The target is an S24 family peptidase from Muribaculaceae, possibly a single domain of the full protein. The site is built mostly of β-strands, with loops at its edges, and the binder is an 85-residue miniprotein.

Target sequence: CERFPVITTFPAYDFTIKIEGDSMAPDYLSGDELACRFVDDPANIKWGEPHILDTRDGVVFKIPYFGGDQIMCRSINPDGPSFLVDCADVLHVASIVGFTRQLQP

Starting binder: QRVVDEEAIRVSLEATHAAFDAAYELRKEAKTEEERRRVVERLRALGASVEYDPEDGLLSVEFRVPSLDPDETLVIRLHPEPRRR

Backbone model:
Amino acid sequence: CERFPVITTFPAYDFTIKIEGDSMAPDYLSGDELACRFVDDPANIKWGEPHILDTRDGVVFKIPYFGGDQIMCRSINPDGPSFLVDCADVLHVASIVGFTRQLQP
Amino acid sequence: QRVVDEEAIRVSLEATHAAFDAAYELRKEAKTEEERRRVVERLRALGASVEYDPEDGLLSVEFRVPSLDPDETLVIRLHPEPRRR
């Protein structure tokens, strides 16, 4: 098991999340480790930018768009899914403040 | 042999929400080593994979979380000492 070191040159972050999948390609690729910072106030959500949403039915890594009582979550990859999440089901929100990508020789 | 296991799904979601709560709690307050161990014990009881290295001062909790995107797998990692403001 390999430990992920704290990256001191990034903006402050609260956790990291490693992604496997291509729905946010080409901006984010399978294997990327994202540095994430909680958004404490929903008014500070940066709509149109990638976020992590912890929802009642599962985690979302997508671009949120405001939809009233719902959030439209869209993939960057045009082949990736889009779906609606009820705002009442959202437990935590985090923005992406940096990422690392390992290149193999 | 696809068997829907509603209890396993519920436990995995419960563990996911607990992991996010733990990450949130660790950023909000300075924690003693004992308080961190209690968080680790709670996460392990929910099925999280936890590594702790006191020599480096790093605590790594790896946790595979359910994604709403069926083609995506996400693994959360918590840090024992949040860096920076």

Every structure and outcome here is computed, and however reasonable it looks, none has been measured. Each step edits the incumbent, the best design so far, and is compared with it.

Q: What happens with D to Q at binder position 56 and H to V at position 79?

A: Affinity is expected to stay about the same, so the starting design remains the incumbent. In the binder's loops, Q56 gives up a salt bridge to target R3, and V79 only grazes target D14, where histidine lay against F4, Y13, F15 and T16. These contacts appear dispensable.

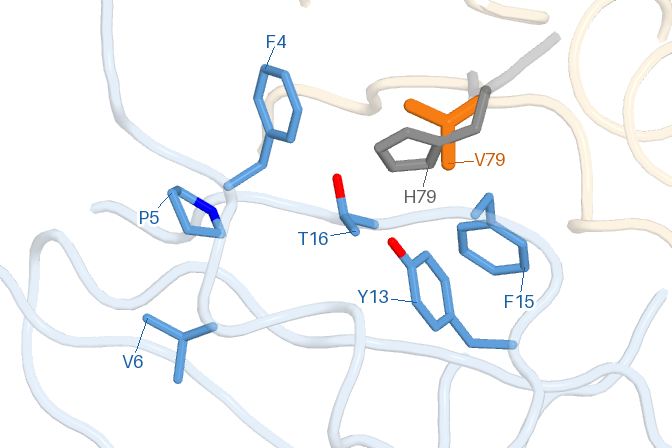
H to V at position 79 near target F4, Y13, F15 and T16, with the old side chain gray, the new one orange and the target blue. These views use one predicted model apiece and draw its polar contacts as dashes; the text follows the consensus of the predictions, so the two can differ.

Q: What about D to E at position 69 with R to H at position 83?

A: The pair is predicted to diminish binding and is dropped. Binder D69 hydrogen-bonded to target S23 and formed a salt bridge with K62, while binder R83 rested on target V6 and T8. Neither new loop residue holds a steady contact, even though glutamate keeps the charge. Either loss could be responsible.

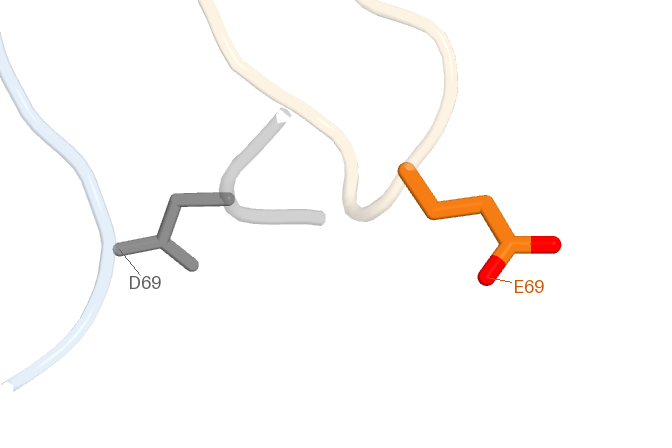
D to E at position 69, with the old binder laid onto the new pose and no target residue near enough to draw.

Q: How do H to Y at position 17 and Y to V at position 24 fare?

A: They are expected to reduce affinity and are not kept. On the binder's first helix, H17 hydrogen-bonded to target D54, and Y24 to target D40 while leaning on F38. The edited binder cannot be placed reliably, so its contacts and the cause of the decline are uncertain.

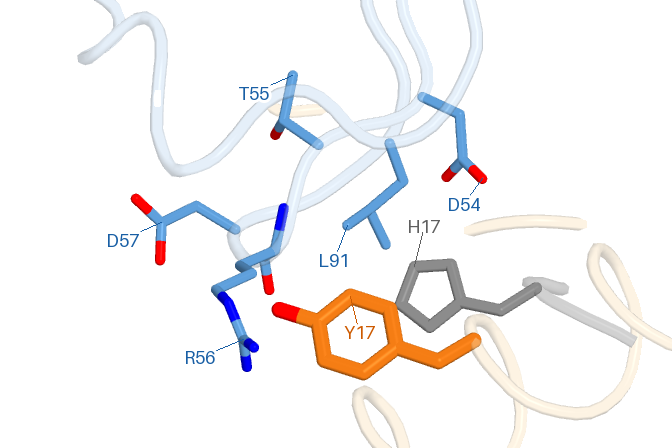
H to Y at position 17, with target D54, R56 and L91.

Q: What follows from L to R at position 13 and L to S at position 74?

A: The edits are predicted to destabilize the complex, and the incumbent stays. Helix residue R13 adds a hydrogen bond to the backbone of target D57. On the binder's third strand, however, L74 covered target I17, I19 and V59, and serine reaches only I17. Leaving that hydrophobic patch uncovered may outweigh the new bond.

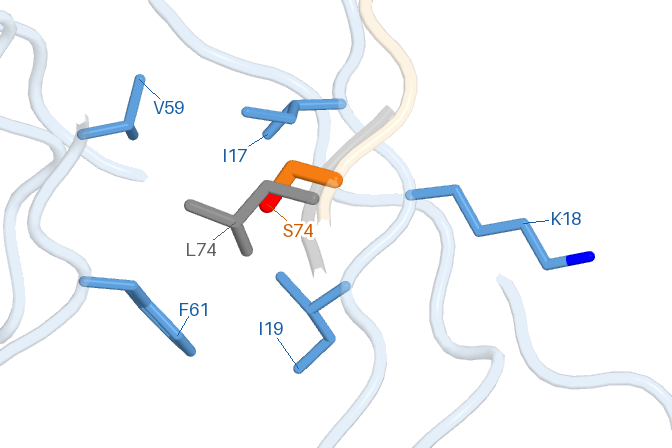
L to S at position 74, with target I17, I19 and V59.

Q: And H to D at position 17 with R to W at position 83?

A: This combination is predicted to diminish binding and is set aside. Binder D17 puts a negative charge beside target D54, replacing a hydrogen bond with likely repulsion. Binder W83 finds no lasting partner in place of target V6 and T8, so it may share the cost.

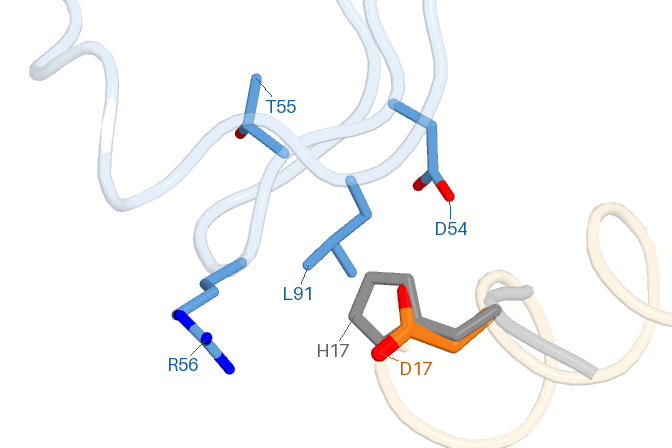
H to D at position 17, with target D54, R56 and L91.

Q: What do T to S at position 73 and I to M at position 76 do?

A: Together they are expected to enhance affinity greatly, and this design becomes the incumbent. Both lie in the binder strand that pairs with the target's sheet. S73 retains the backbone hydrogen bond and packing with target E20, while M76 touches target I17 as well as F15. Flexible methionine may fit this surface better than branched isoleucine, but neither edit is tested alone.

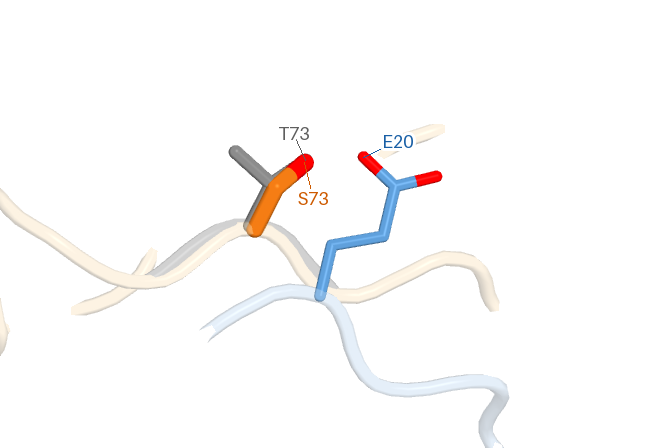
T to S at position 73, beside target E20.

Q: What comes of L to E at position 74 and R to H at position 84?

A: A large reduction in affinity is expected, so neither is kept. Binder E74 still lies against target I17 and I19 but loses V59, and a carboxylate is poorly suited to such nonpolar neighbours. Binder R84 had only brushed target P5, and histidine makes no steady contact, so position 74 is the likelier cause.

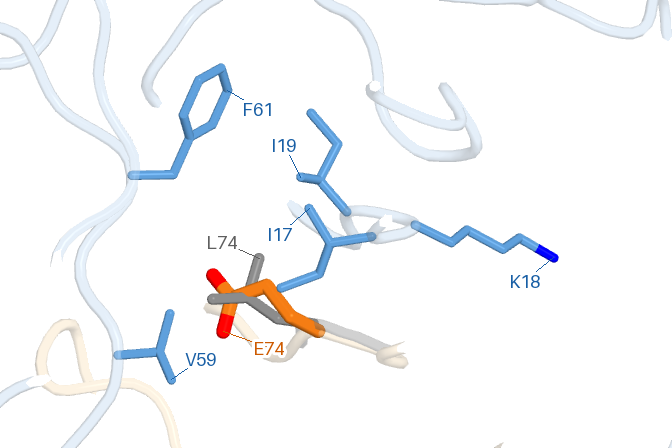
L to E at position 74, with target I17, I19 and V59.

Q: How does the binder respond to F to V at position 20 and R to I at position 84?

A: These edits are predicted to destabilize the complex severely and are discarded. From the helix, binder F20 fills a pocket lined by target F15, F38, I52, D54, V59 and H92. Valine loses F15, I52 and V59, probably because it is too short. At binder position 84, only a marginal contact disappears.

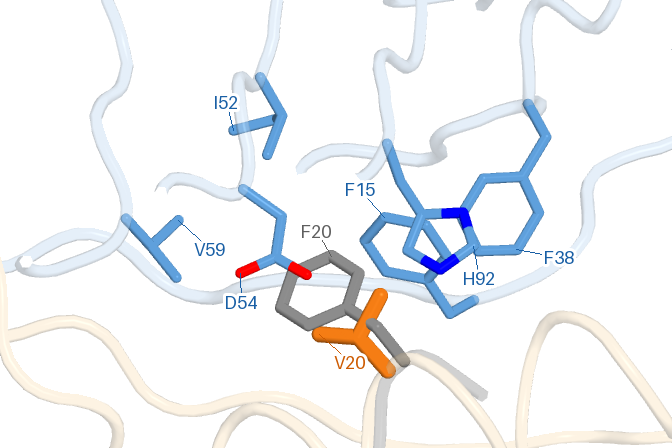
F to V at position 20, among target F15, F38, I52, D54, V59 and H92.

Q: What about F to L at position 20 with R to N at position 83?

A: Binding is predicted to diminish sharply, and the incumbent holds. Binder L20 reaches target F15 but misses I52 and V59. Binder R83 rests on target Y13 in the incumbent, and asparagine adds hydrogen bonds to the backbone of P11 and Y13. A decline despite those bonds suggests that the pocket needs more than leucine can offer.

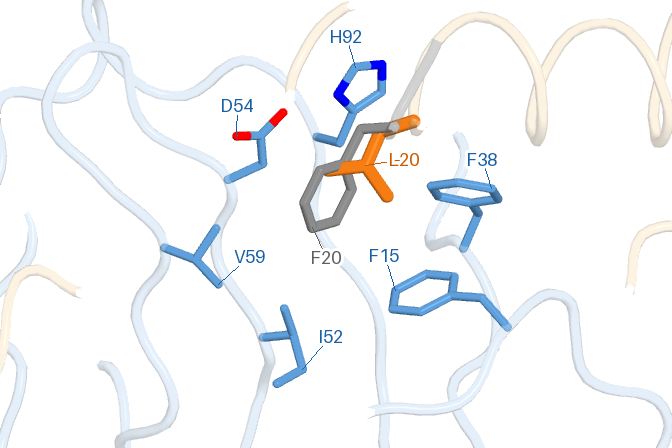
F to L at position 20, among target F15, F38, I52 and V59.

Q: What does R to V at position 83 do alone?

A: It is expected to reduce affinity and is not retained. The binder's long arginine lay against target Y13, while valine makes no stable contact. This single edit suggests that reach matters here, and that position 83 may have contributed to earlier declines.

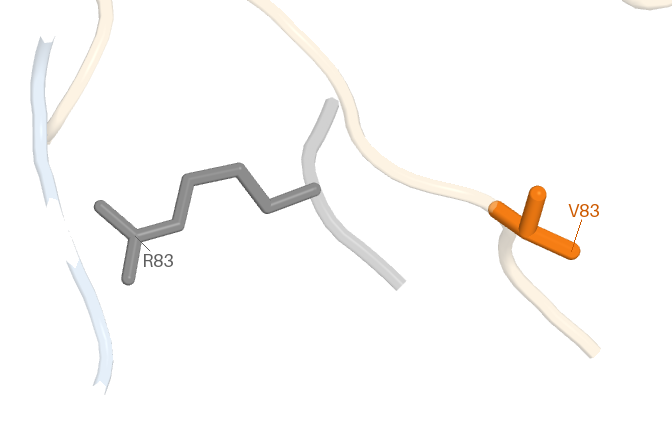
R to V at position 83, with the old binder laid onto the new pose and no target residue within drawing range.

Q: What is the effect of D to E at position 53?

A: No real change in affinity is expected, and the incumbent stays. At this point neither acid on the binder's first strand holds a contact with the target, so the extra length has little to act on.

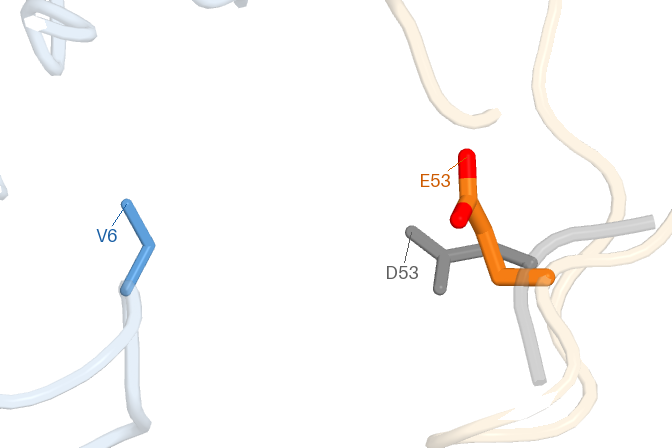
D to E at position 53, near target V6.

Q: What happens with P to F at position 66?

A: The edit is predicted to stabilize the complex and is carried forward. This binder loop residue makes the same backbone hydrogen bond to target V59 as before. Nearby, binder D69 trades target S23 and K62 for F83. Removing proline's constraint may let the loop settle differently, but the new ring's contacts do not explain the gain.

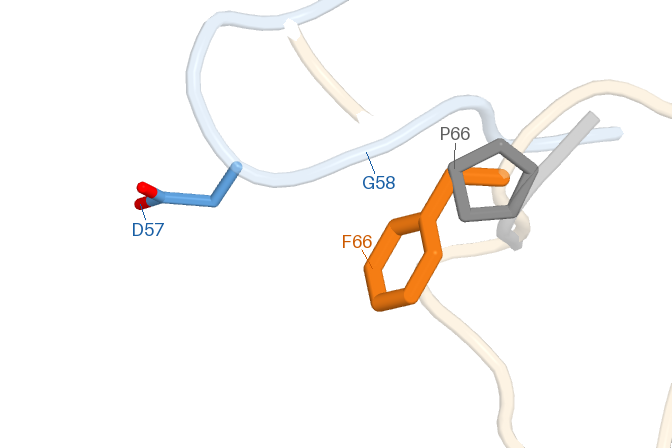
P to F at position 66, near target D57 and G58.

Q: And V to T at position 75?

A: Binding is predicted to be essentially unchanged, so valine stays. This binder strand position hydrogen-bonds to target K18 through its backbone, which similarly shaped threonine also does.

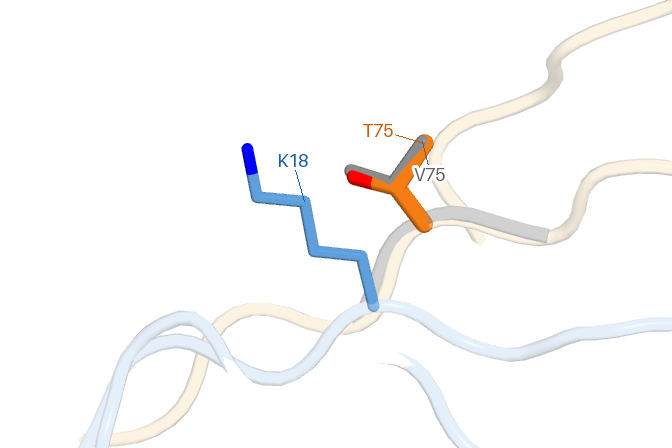
V to T at position 75, beside target K18.

Q: How do D to L at position 21 and L to F at position 68 fare?

A: The pair is expected to reduce affinity and is dropped. Leucine cannot make the hydrogen bond that binder D21 formed with target H92. In the binder loop, F68 adds packing against target T55 but loses its backbone bond to V59. Binder H17 also lets go of target D54, leaving several possible causes.

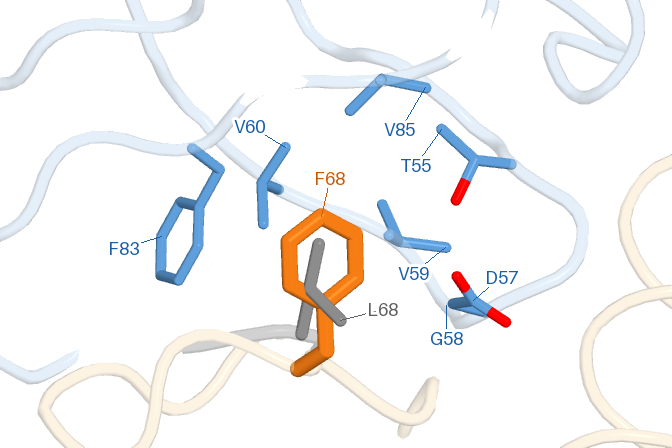
L to F at position 68, with target T55, V59, V60 and F83.

Q: What follows from Y to R at position 24 and K to H at position 28?

A: They are predicted to boost binding, and both join the incumbent. Binder R24 still lies against target F38 and turns the hydrogen bond with D40 into a salt bridge, while binder R27 loses its own bridge to D40. Binder H28 hydrogen-bonds to target D14, where lysine had no steady partner. Both helix edits suit this acidic edge, and their contributions cannot be separated.

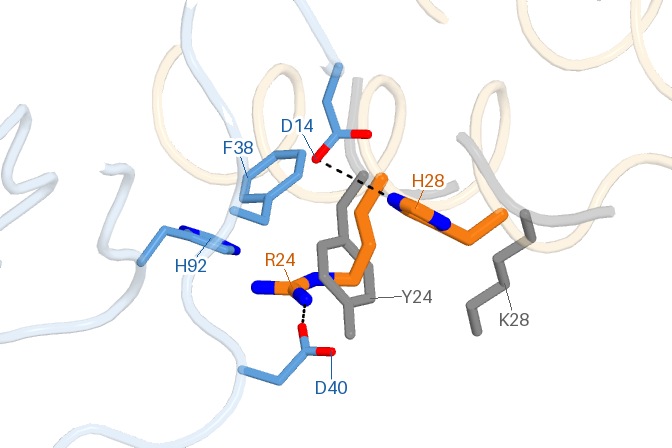
Y to R at position 24 and K to H at position 28, with target D14, F38 and D40.

Q: What does L to G at position 68 do?

A: Affinity is expected to hold roughly level, and leucine is retained. Binder G68 loses the packing against target D57, G58, V60 and F83 but preserves the backbone bond to V59. The main chain therefore seems to matter more here than the side chain.

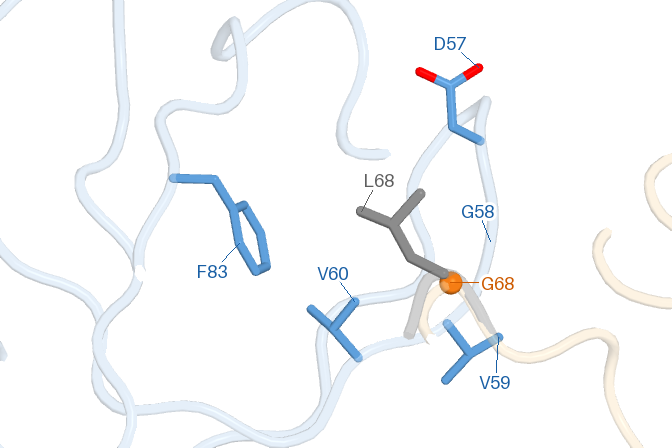
L to G at position 68, with target V59, V60 and F83.

Q: What about F to Y at position 66?

A: The complex is predicted to be about as stable as before, so phenylalanine stays. The binder keeps its backbone bond to target V59, and the added hydroxyl finds no partner on the target.

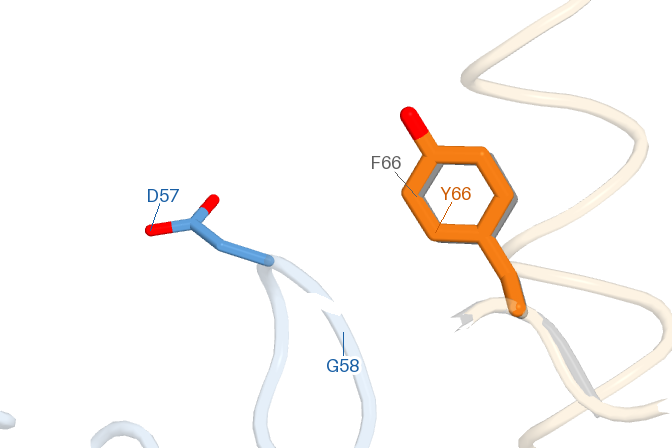
F to Y at position 66, near target D57 and G58.

Q: What comes of F to Q at position 20 and D to Y at position 21?

A: These edits are predicted to diminish binding greatly and are not kept. Polar binder Q20 leaves the pocket and barely reaches target D14, while binder Y21 loses the bond to target H92. Neighbouring helix residues release target F38 and D54, suggesting that the helix has lost its anchor.

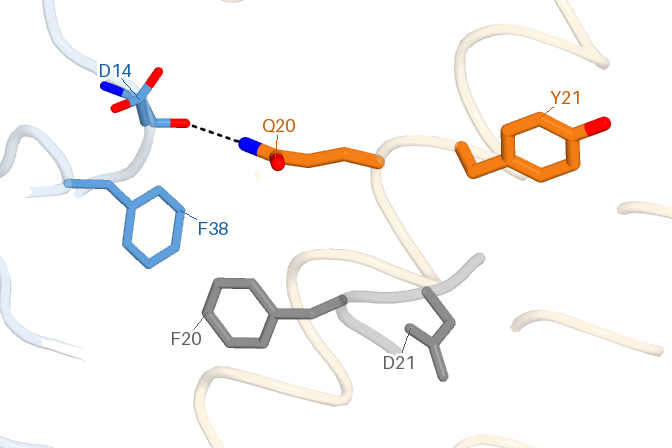
F to Q at position 20 and D to Y at position 21, with the old binder laid onto the new pose and target D14 and F38 drawn.

The best design overall carries Y to R at position 24, K to H at 28, P to F at 66, T to S at 73 and I to M at 76. It is expected to enhance affinity greatly over the start, and its interface is modelled with confidence.

Final binder: QRVVDEEAIRVSLEATHAAFDAARELRHEAKTEEERRRVVERLRALGASVEYDPEDGLLSVEFRVFSLDPDESLVMRLHPEPRRR

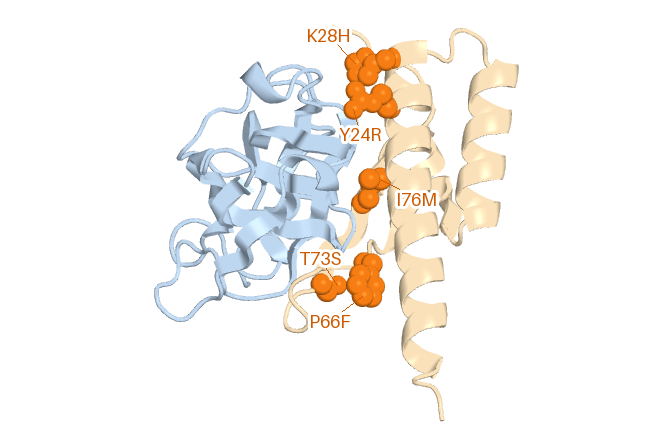
The final complex, with the target pale blue, the binder pale orange and the changed side chains as orange spheres.

The predictions favor a binder that presents both a helix and a pairing strand. On the helix, they favor phenylalanine at position 20 to fill the pocket around target F15, F38, I52 and V59. Around it belong polar partners: binder H17 for target D54, binder D21 for target H92, and binder R24 and H28 for target D40 and D14.

On the strand, they favor backbone pairing with target T16, K18 and E20, with leucine at binder position 74 and the combination of S73 and M76. The preceding loop does well with an aromatic residue at 66 and its backbone bonds to target V59 intact, and the tail with arginine at 83 against target Y13. Binder positions 53, 68 and 75 show some latitude.

The predictions disfavor smaller or polar side chains at binder position 20, polar or charged ones at 74, an acid facing target D54, and valine at 83, though only the last is tested on its own.